# Substitutions in a nanobody against a DUF3316 protein

The target was a DUF3316 domain-containing protein from Thalassotalea.

Target sequence: MKNLASTLAILTSLYVHCAFAQGTTIELPLMEDARVFYQDTAKLPYVANFYTRSSQQEIVAFYRDSLGEVTSQETKRGRLTLHFANADVQYRVVISQQNNMRQVDIIAQ

Starting nanobody, numbered sequentially like the target: QVQLVESGGGLVQPGRSLRLSCAASGYFLKWYRRAWYRQAPGKQRELVASITAYSKETYADSVKGRFTISRDNGKNTVYLQMNSLKPEDTAVYYCNVFGQDYWGQGTQVTVSS

The two are predicted to dock like this:
Amino acid sequence: MKNLASTLAILTSLYVHCAFAQGTTIELPLMEDARVFYQDTAKLPYVANFYTRSSQQEIVAFYRDSLGEVTSQETKRGRLTLHFANADVQYRVVISQQNNMRQVDIIAQ
Amino acid sequence: QVQLVESGGGLVQPGRSLRLSCAASGYFLKWYRRAWYRQAPGKQRELVASITAYSKETYADSVKGRFTISRDNGKNTVYLQMNSLKPEDTAVYYCNVFGQDYWGQGTQVTVSS
């Protein structure tokens, strides 16, 4: 059964190449209590926007534990922006007040 | 709702090894730091090891070089490999989601001749 064996070998080879490509997928860390209202991860930059009842300190701690050290930060008009670099990916996390909650915007590029 | 279940404890002789496991429910836990604590009779609970989502490990001085923390996010499980066990390692071992009030029930480790 040459055709069956050849087909199996081709599929196995293609699967291995596809698996390596998929092994570099970028993910956006989301907190346990995140109420996601927008997410686009079809192509870079990846974006997610969510609400949380967590404090600013809790949000910052979560992203340090998920992404590492903050490389820079700034505050403008009450919005805190954190920058992270993790495995050649640049992350930006923007934290702002939204009524009784905080809005978190996370962007990876 | 997060649930943590420790396993792998037991009675072993000094110098032997054990591997503890912490199975968890909660698919978001892969982004959280996970930790092992222990509590010996009459002592306060102490941090033994922790591991971040990007695999940065920390250890108490008393276990460095003997214990290794690891995680498998596909199984939502954290491990503690304990080598060269000593009688002073005798304790109940607890896993925890670091900075959160999520704890397991504990697993007993007894190191004795």

All structures and outcomes here were computed, not measured, with each substitution's effect inferred from a predicted interface.

## Step 1: R to N at position 33

Put simply, R to N at position 33 was predicted to make the binder hold the target far less tightly. The binder's R33, in CDR1, had rested against D65 on a target helix and formed a salt bridge with it. With asparagine, no reliable complex emerged. A short, neutral amide probably could not stand in for a long, positive side chain facing a carboxylate. The starting design was kept.

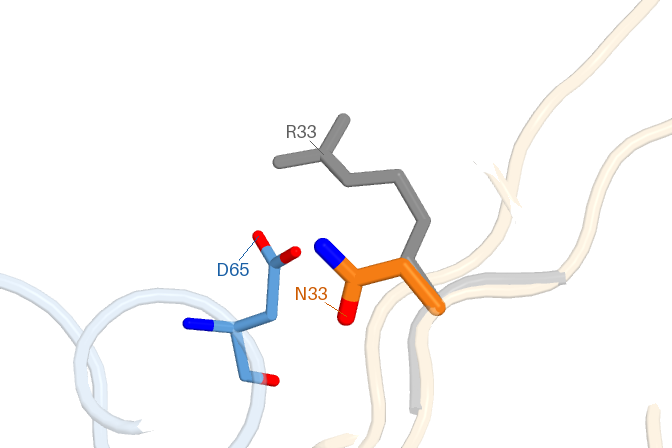
R to N at position 33 near target D65, overlaid on the earlier pose, with the old side chain gray, the new one orange and target residues blue. Here and below, any dashes link polar atoms that lie close in one sampled model; the text follows the consensus of the predictions, so the two can differ.

## Step 2: Y to R at position 32

For Y to R at position 32, the prediction was a much worse binder. The binder's Y32, also in CDR1, had touched the target's E32 and F62 and hydrogen-bonded to the E32 backbone. The arginine variant could not be placed with confidence and was dropped. A positive charge might seem suited to a nearby glutamate, but the site apparently preferred a flat ring with a polar tip.

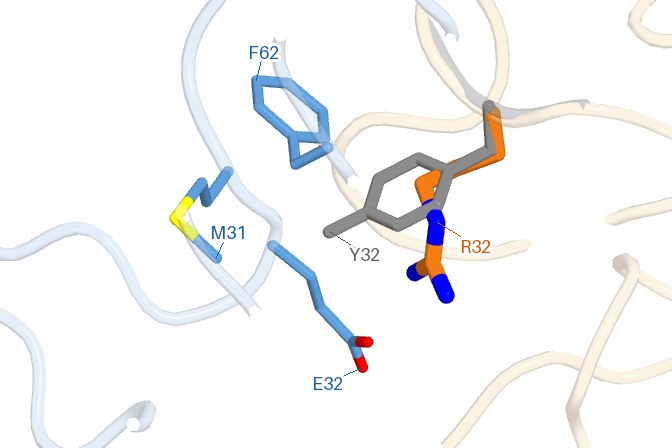
Y to R at position 32, overlaid on the earlier pose, with target M31, E32 and F62.

## Step 3: W to K at position 31

When W to K at position 31 was introduced, the predicted verdict for binding was severe impairment. The binder's W31 had spread from CDR1 across the target's loop residues E27, L28 and P29 and helix residues F62 and S66. Lysine left the binding position uncertain. Its narrow, charged chain was probably a poor cover for this broad, partly hydrophobic surface, and tryptophan stayed.

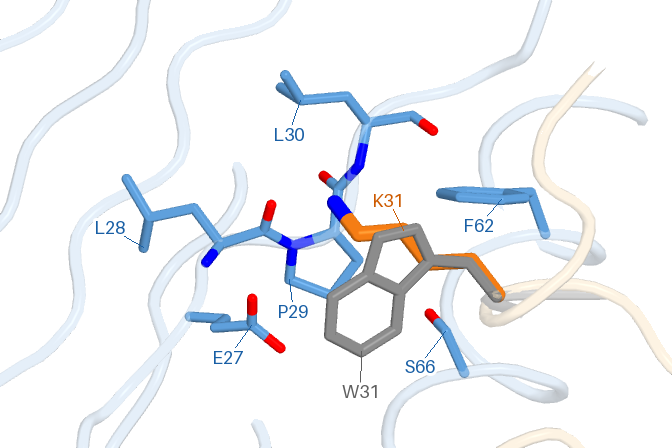
W to K at position 31, overlaid on the earlier pose, with target E27, L28, P29, L30, F62 and S66.

## Step 4: Y to N at position 54

Introduced into the starting design, Y to N at position 54 was a setback for predicted binding. The binder's Y54, in CDR2, had lain along target D65, S66, L67 and G68, where the helix gives way to a loop. Asparagine traded these contacts for a hydrogen bond to target N86.

Elsewhere, the binder's Y27 met target E32 and its T52 met D65, while its F28 and Y102 stopped resting on E32 and its R33 lost the salt bridge. The gains apparently did not make up for the ring's coverage and the other losses. The substitution was not kept.

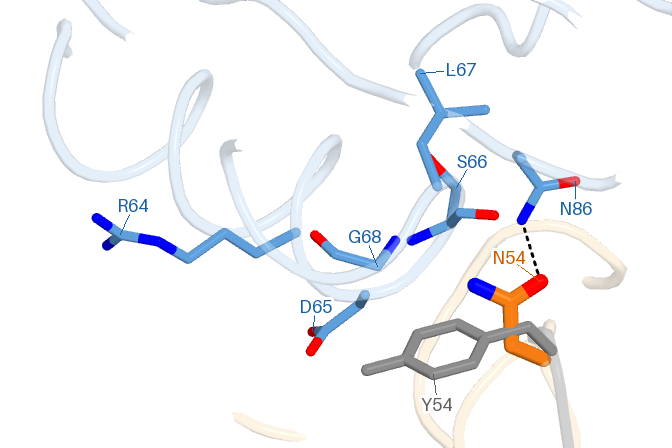
Y to N at position 54, with target R64 through G68 and N86.

## Step 5: Y to S at position 102

Y to S at position 102 was predicted to make the binder stick far less tightly. The binder's Y102, in CDR3, had leaned on target E32 and hydrogen-bonded to it. Serine retains a hydroxyl but lacks the ring, and it gave no dependable model of the complex. The missing bulk may have mattered either at the target or within the binder. The starting design remained the best design so far.

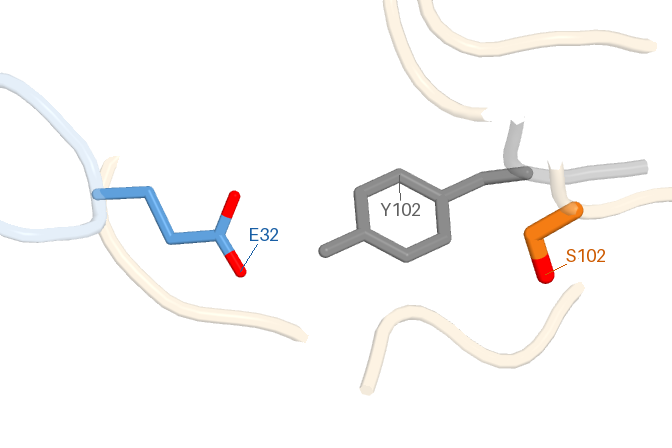
Y to S at position 102, overlaid on the earlier pose, with target E32.

## Step 6: Y to H at position 102

Y to H at position 102 gave what was probably, by computation, a better binder. Unlike tyrosine, histidine made no lasting contact with the target, so the hydrogen bond from this position to target E32 was dispensable. Meanwhile, the binder's Y27 came against E32 and its F28 left that residue.

The contacts did not clearly explain the gain. Since tyrosine and histidine both outperformed serine, a ring here may have helped to support the binder's loops. H102 was carried forward in the new best design so far.

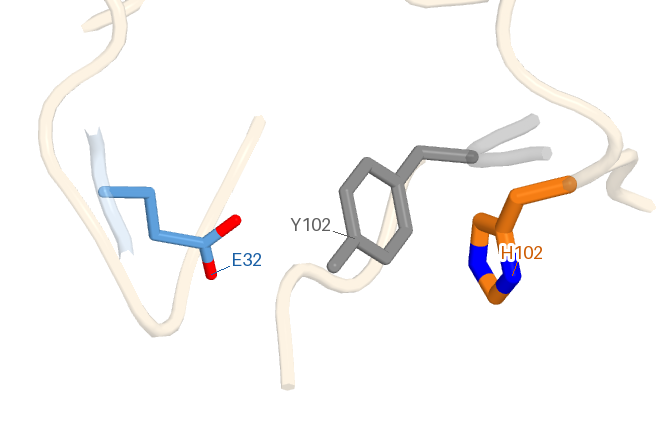
Y to H at position 102, with target E32.

## Step 7: R to K at position 33

With R to K at position 33, the computed verdict for binding was impairment. In the best design so far, the binder's R33 touched target D65, though without a clear salt bridge, and lysine touched it too. The contacts therefore did not account for the drop. Keeping the positive charge may explain why lysine preserved a complex where asparagine had not, while arginine's broader, flat guanidinium group may have fitted better. Arginine stayed.

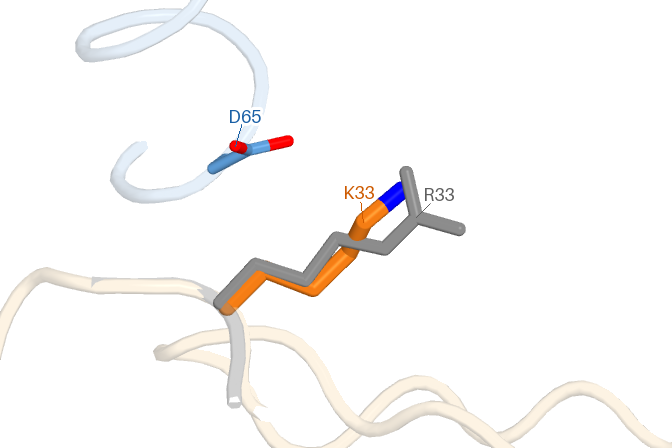
R to K at position 33, with target D65.

## Step 8: Y to N at position 54

Introduced into the design carrying H102, Y to N at position 54 was a large setback for predicted binding. The binder's Y54 had still covered target D65 through G68, and this time the asparagine variant had no trustworthy placement. The small amide again seemed unable to replace the ring's surface, so it was discarded.

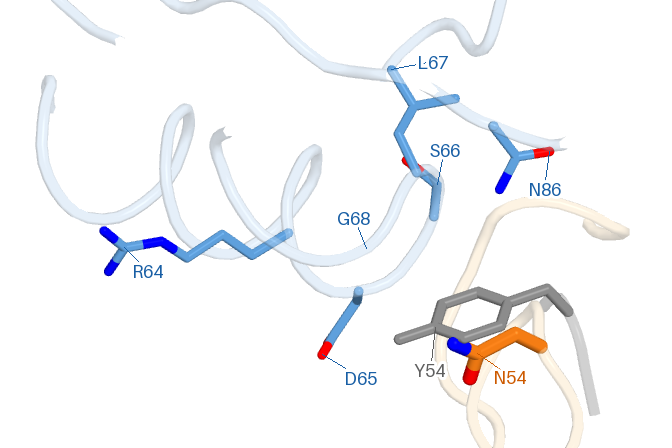
Y to N at position 54 in the H102 design, with target R64 through G68 and N86.

## Step 9: R to Y at position 33

In short, R to Y at position 33 was expected to loosen the binder's grip greatly. Where the binder's arginine had met target D65, tyrosine gave no credible complex. It is large and can donate a hydrogen bond, but it is rigid and uncharged, which suggested that size alone was not enough beside this aspartate. R33 was retained.

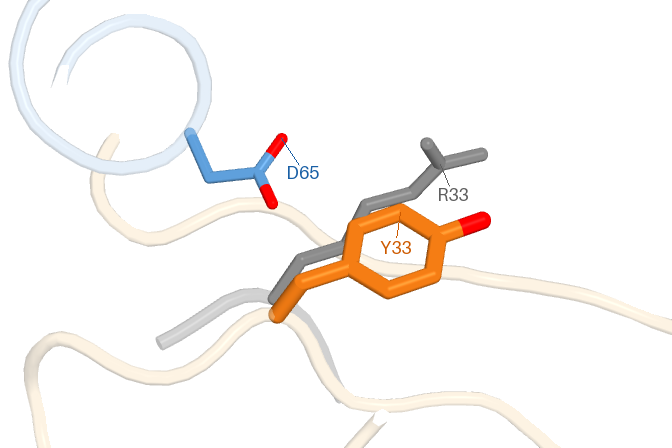
R to Y at position 33, overlaid on the earlier pose, with target D65.

## Step 10: Y to L at position 32

The prediction for Y to L at position 32 was a far poorer binder. The binder's tyrosine had combined contact with target E32 and F62 with a hydrogen bond to the E32 backbone. With leucine, the binding position became unreliable. Leucine is hydrophobic but has no polar tip, while the arginine tried earlier could donate hydrogen bonds but had no ring. The site probably favored having both, and Y32 stayed.

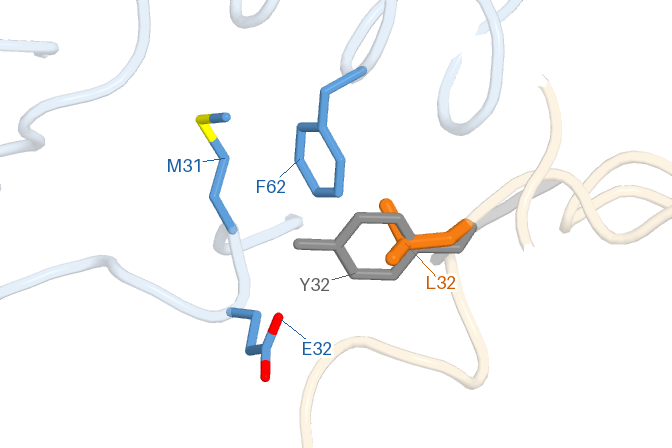
Y to L at position 32, overlaid on the earlier pose, with target M31, E32 and F62.

## Step 11: R to H at position 33

When R to H at position 33 was tried, the modelled verdict for binding was heavy impairment. The binder's contact with target D65 gave way to a complex too uncertain to interpret. Histidine is shorter than arginine and mostly uncharged at neutral pH, so it probably made a weak partner for the aspartate. It was not adopted.

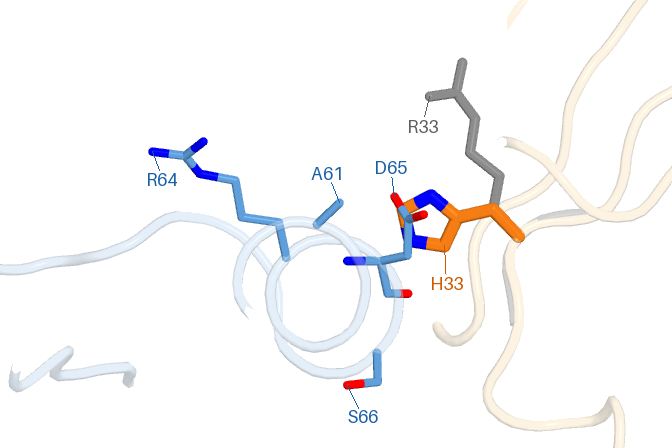
R to H at position 33, overlaid on the earlier pose, with target A61, R64, D65 and S66.

## Step 12: R to Q at position 33

In this binder, R to Q at position 33 was a major setback for predicted binding. Glutamine reaches farther than asparagine, yet it too gave no reliable complex in place of the arginine that had touched target D65. Of the residues tried here, only arginine and lysine supported one, pointing to a preference for a long, positive side chain. The best design so far was unchanged.

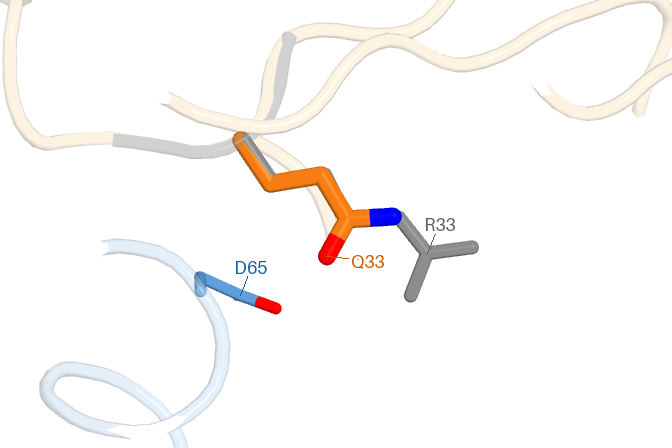
R to Q at position 33, overlaid on the earlier pose, with target D65.

## Step 13: Y to R at position 27

Put simply, Y to R at position 27 was predicted to make the binder hold the target more tightly. The binder's Y27, in CDR1, had only rested against target E32. Arginine kept that contact and added hydrogen bonds to the backbone of target E32 and A34. Other contacts appeared too: the binder's framework residue V2 met E32, its F28 met L30, and its W31 met L28.

Arginine can donate hydrogen bonds to exposed backbone carbonyls, and its charge suits a loop containing the acidic E32 and D33. These features probably helped to seat CDR1 against the target. R27 joined H102 in the best design so far.

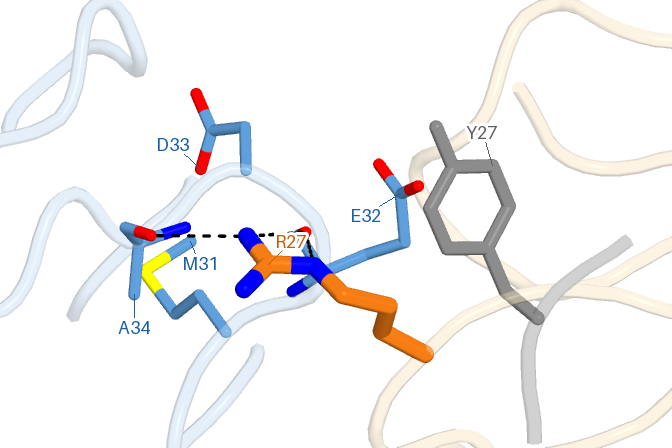
Y to R at position 27, with target M31, E32, D33 and A34.

## Step 14: A to L at position 53

A to L at position 53 yielded, by prediction, a much worse binder. The binder's A53, in CDR2, had touched target S66 and formed a hydrogen bond from its own backbone to that of target D65. The leucine variant could not be positioned reliably. Such a bond requires the main chains to approach closely, and a bulkier side chain may have held them apart. Alanine stayed.

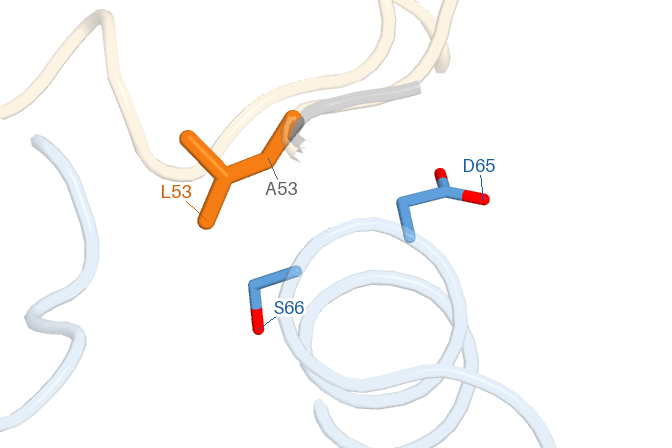
A to L at position 53, overlaid on the earlier pose, with target D65 and S66.

## Step 15: F to W at position 28

With F to W at position 28, the predicted verdict for binding was marked impairment. The binder's F28, in CDR1, had made a hydrophobic contact with target L30, whereas tryptophan found no stable contact. The binder also lost the contacts of V2 with target E32 and of W31 with target L28, along with R27's hydrogen bond to the target's A34 backbone. The larger ring probably fitted poorly and unsettled its neighbors. F28 was kept.

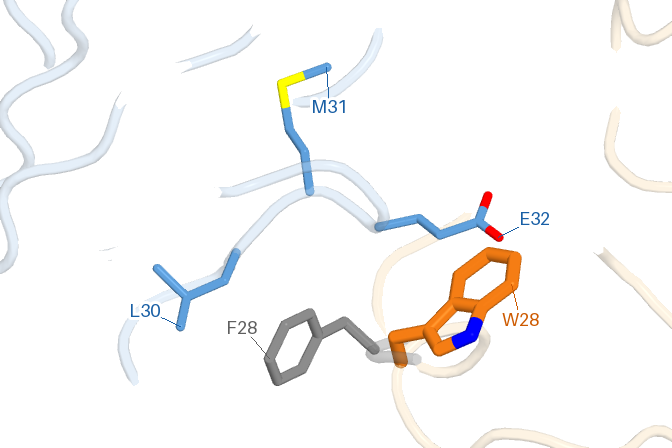
F to W at position 28, with target L30, M31 and E32.

## Step 16: G to K at position 99

Introduced into this binder, G to K at position 99 was about neutral for predicted binding. Neither glycine nor lysine at this CDR3 position engaged the target consistently. The added positive charge presumably did little because it had no partner within reach. With no clear gain, G99 remained.

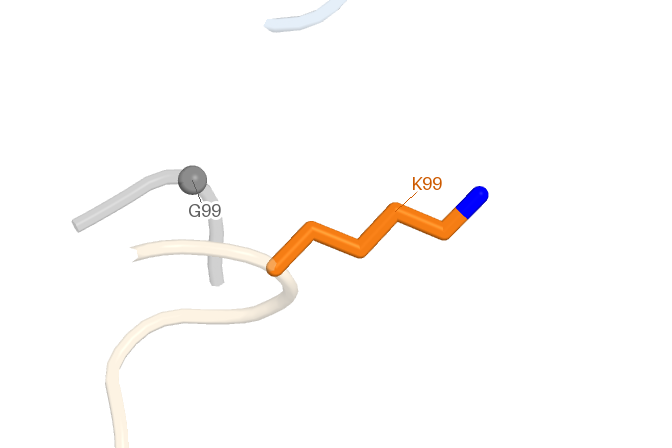
G to K at position 99, with the old binder overlaid on the new pose and no target residue close enough to draw.

## Step 17: Y to N at position 54

Y to N at position 54, now alongside R27 and H102, was predicted to make the binder stick far less tightly. The binder's Y54 had lain along target D65 through G68, but asparagine made no persistent contact. The binder shifted on the target, its W31 parting from target L28 and its A53 from target S66. Asparagine had now fared worse in every background tried, suggesting that the ring helped to anchor CDR2. Tyrosine stayed.

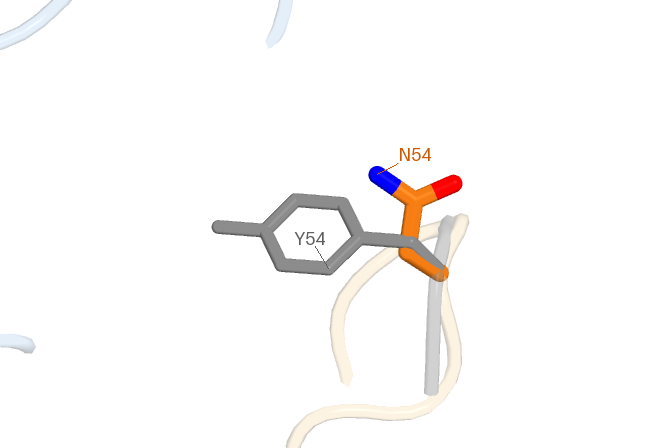
Y to N at position 54, with the old binder overlaid on the new pose and no target residue close enough to draw.

## The final design

The best design overall came from step 13 and carried Y to R at position 27 and Y to H at position 102. Its interface was modelled with confidence, and its predicted binding was far better than that of the starting design.

Final sequence: QVQLVESGGGLVQPGRSLRLSCAASGRFLKWYRRAWYRQAPGKQRELVASITAYSKETYADSVKGRFTISRDNGKNTVYLQMNSLKPEDTAVYYCNVFGQDHWGQGTQVTVSS

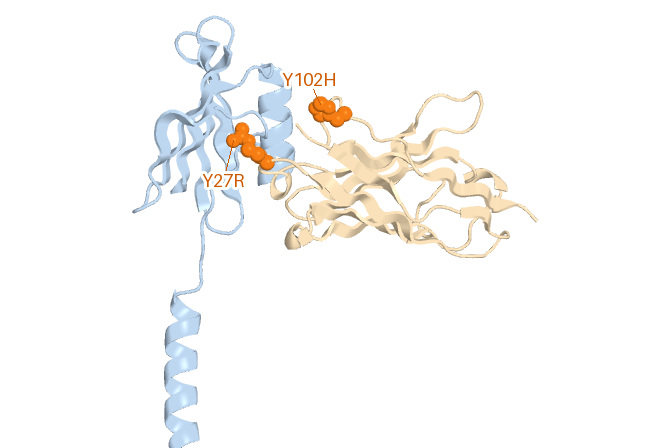
The whole final complex, with the target pale blue, the binder pale orange and the side chains that differ from the start as orange spheres.

## What this target wants from a binder

The predictions favored an interface carried mainly by CDR1 and CDR2, spanning the target's loop from E27 to A34 and the stretch from F62 to G68.

They favored positive side chains where these had partners. The binder's R27 bonded to the backbone of target E32 and A34, and its R33 formed a salt bridge with D65 in the final model, outperforming every replacement tried. The binder's K30 paired with target E27, though it was never varied.

They also favored particular aromatic residues in the binder: F28 against target L30, W31 across the loop and helix, Y32 against M31, E32 and F62 with its hydrogen bond to the E32 backbone, and Y54 along D65 to G68. Binder position 53 did better with small alanine, close to the helix backbone. At position 102, histidine did best without steadily touching the target.

The predictions argued against neutral residues at binder position 33, the loss of rings at 31, 32, 54 or 102, and extra bulk at 28 or 53. Adding a charge without a partner, as at position 99, brought no predicted benefit.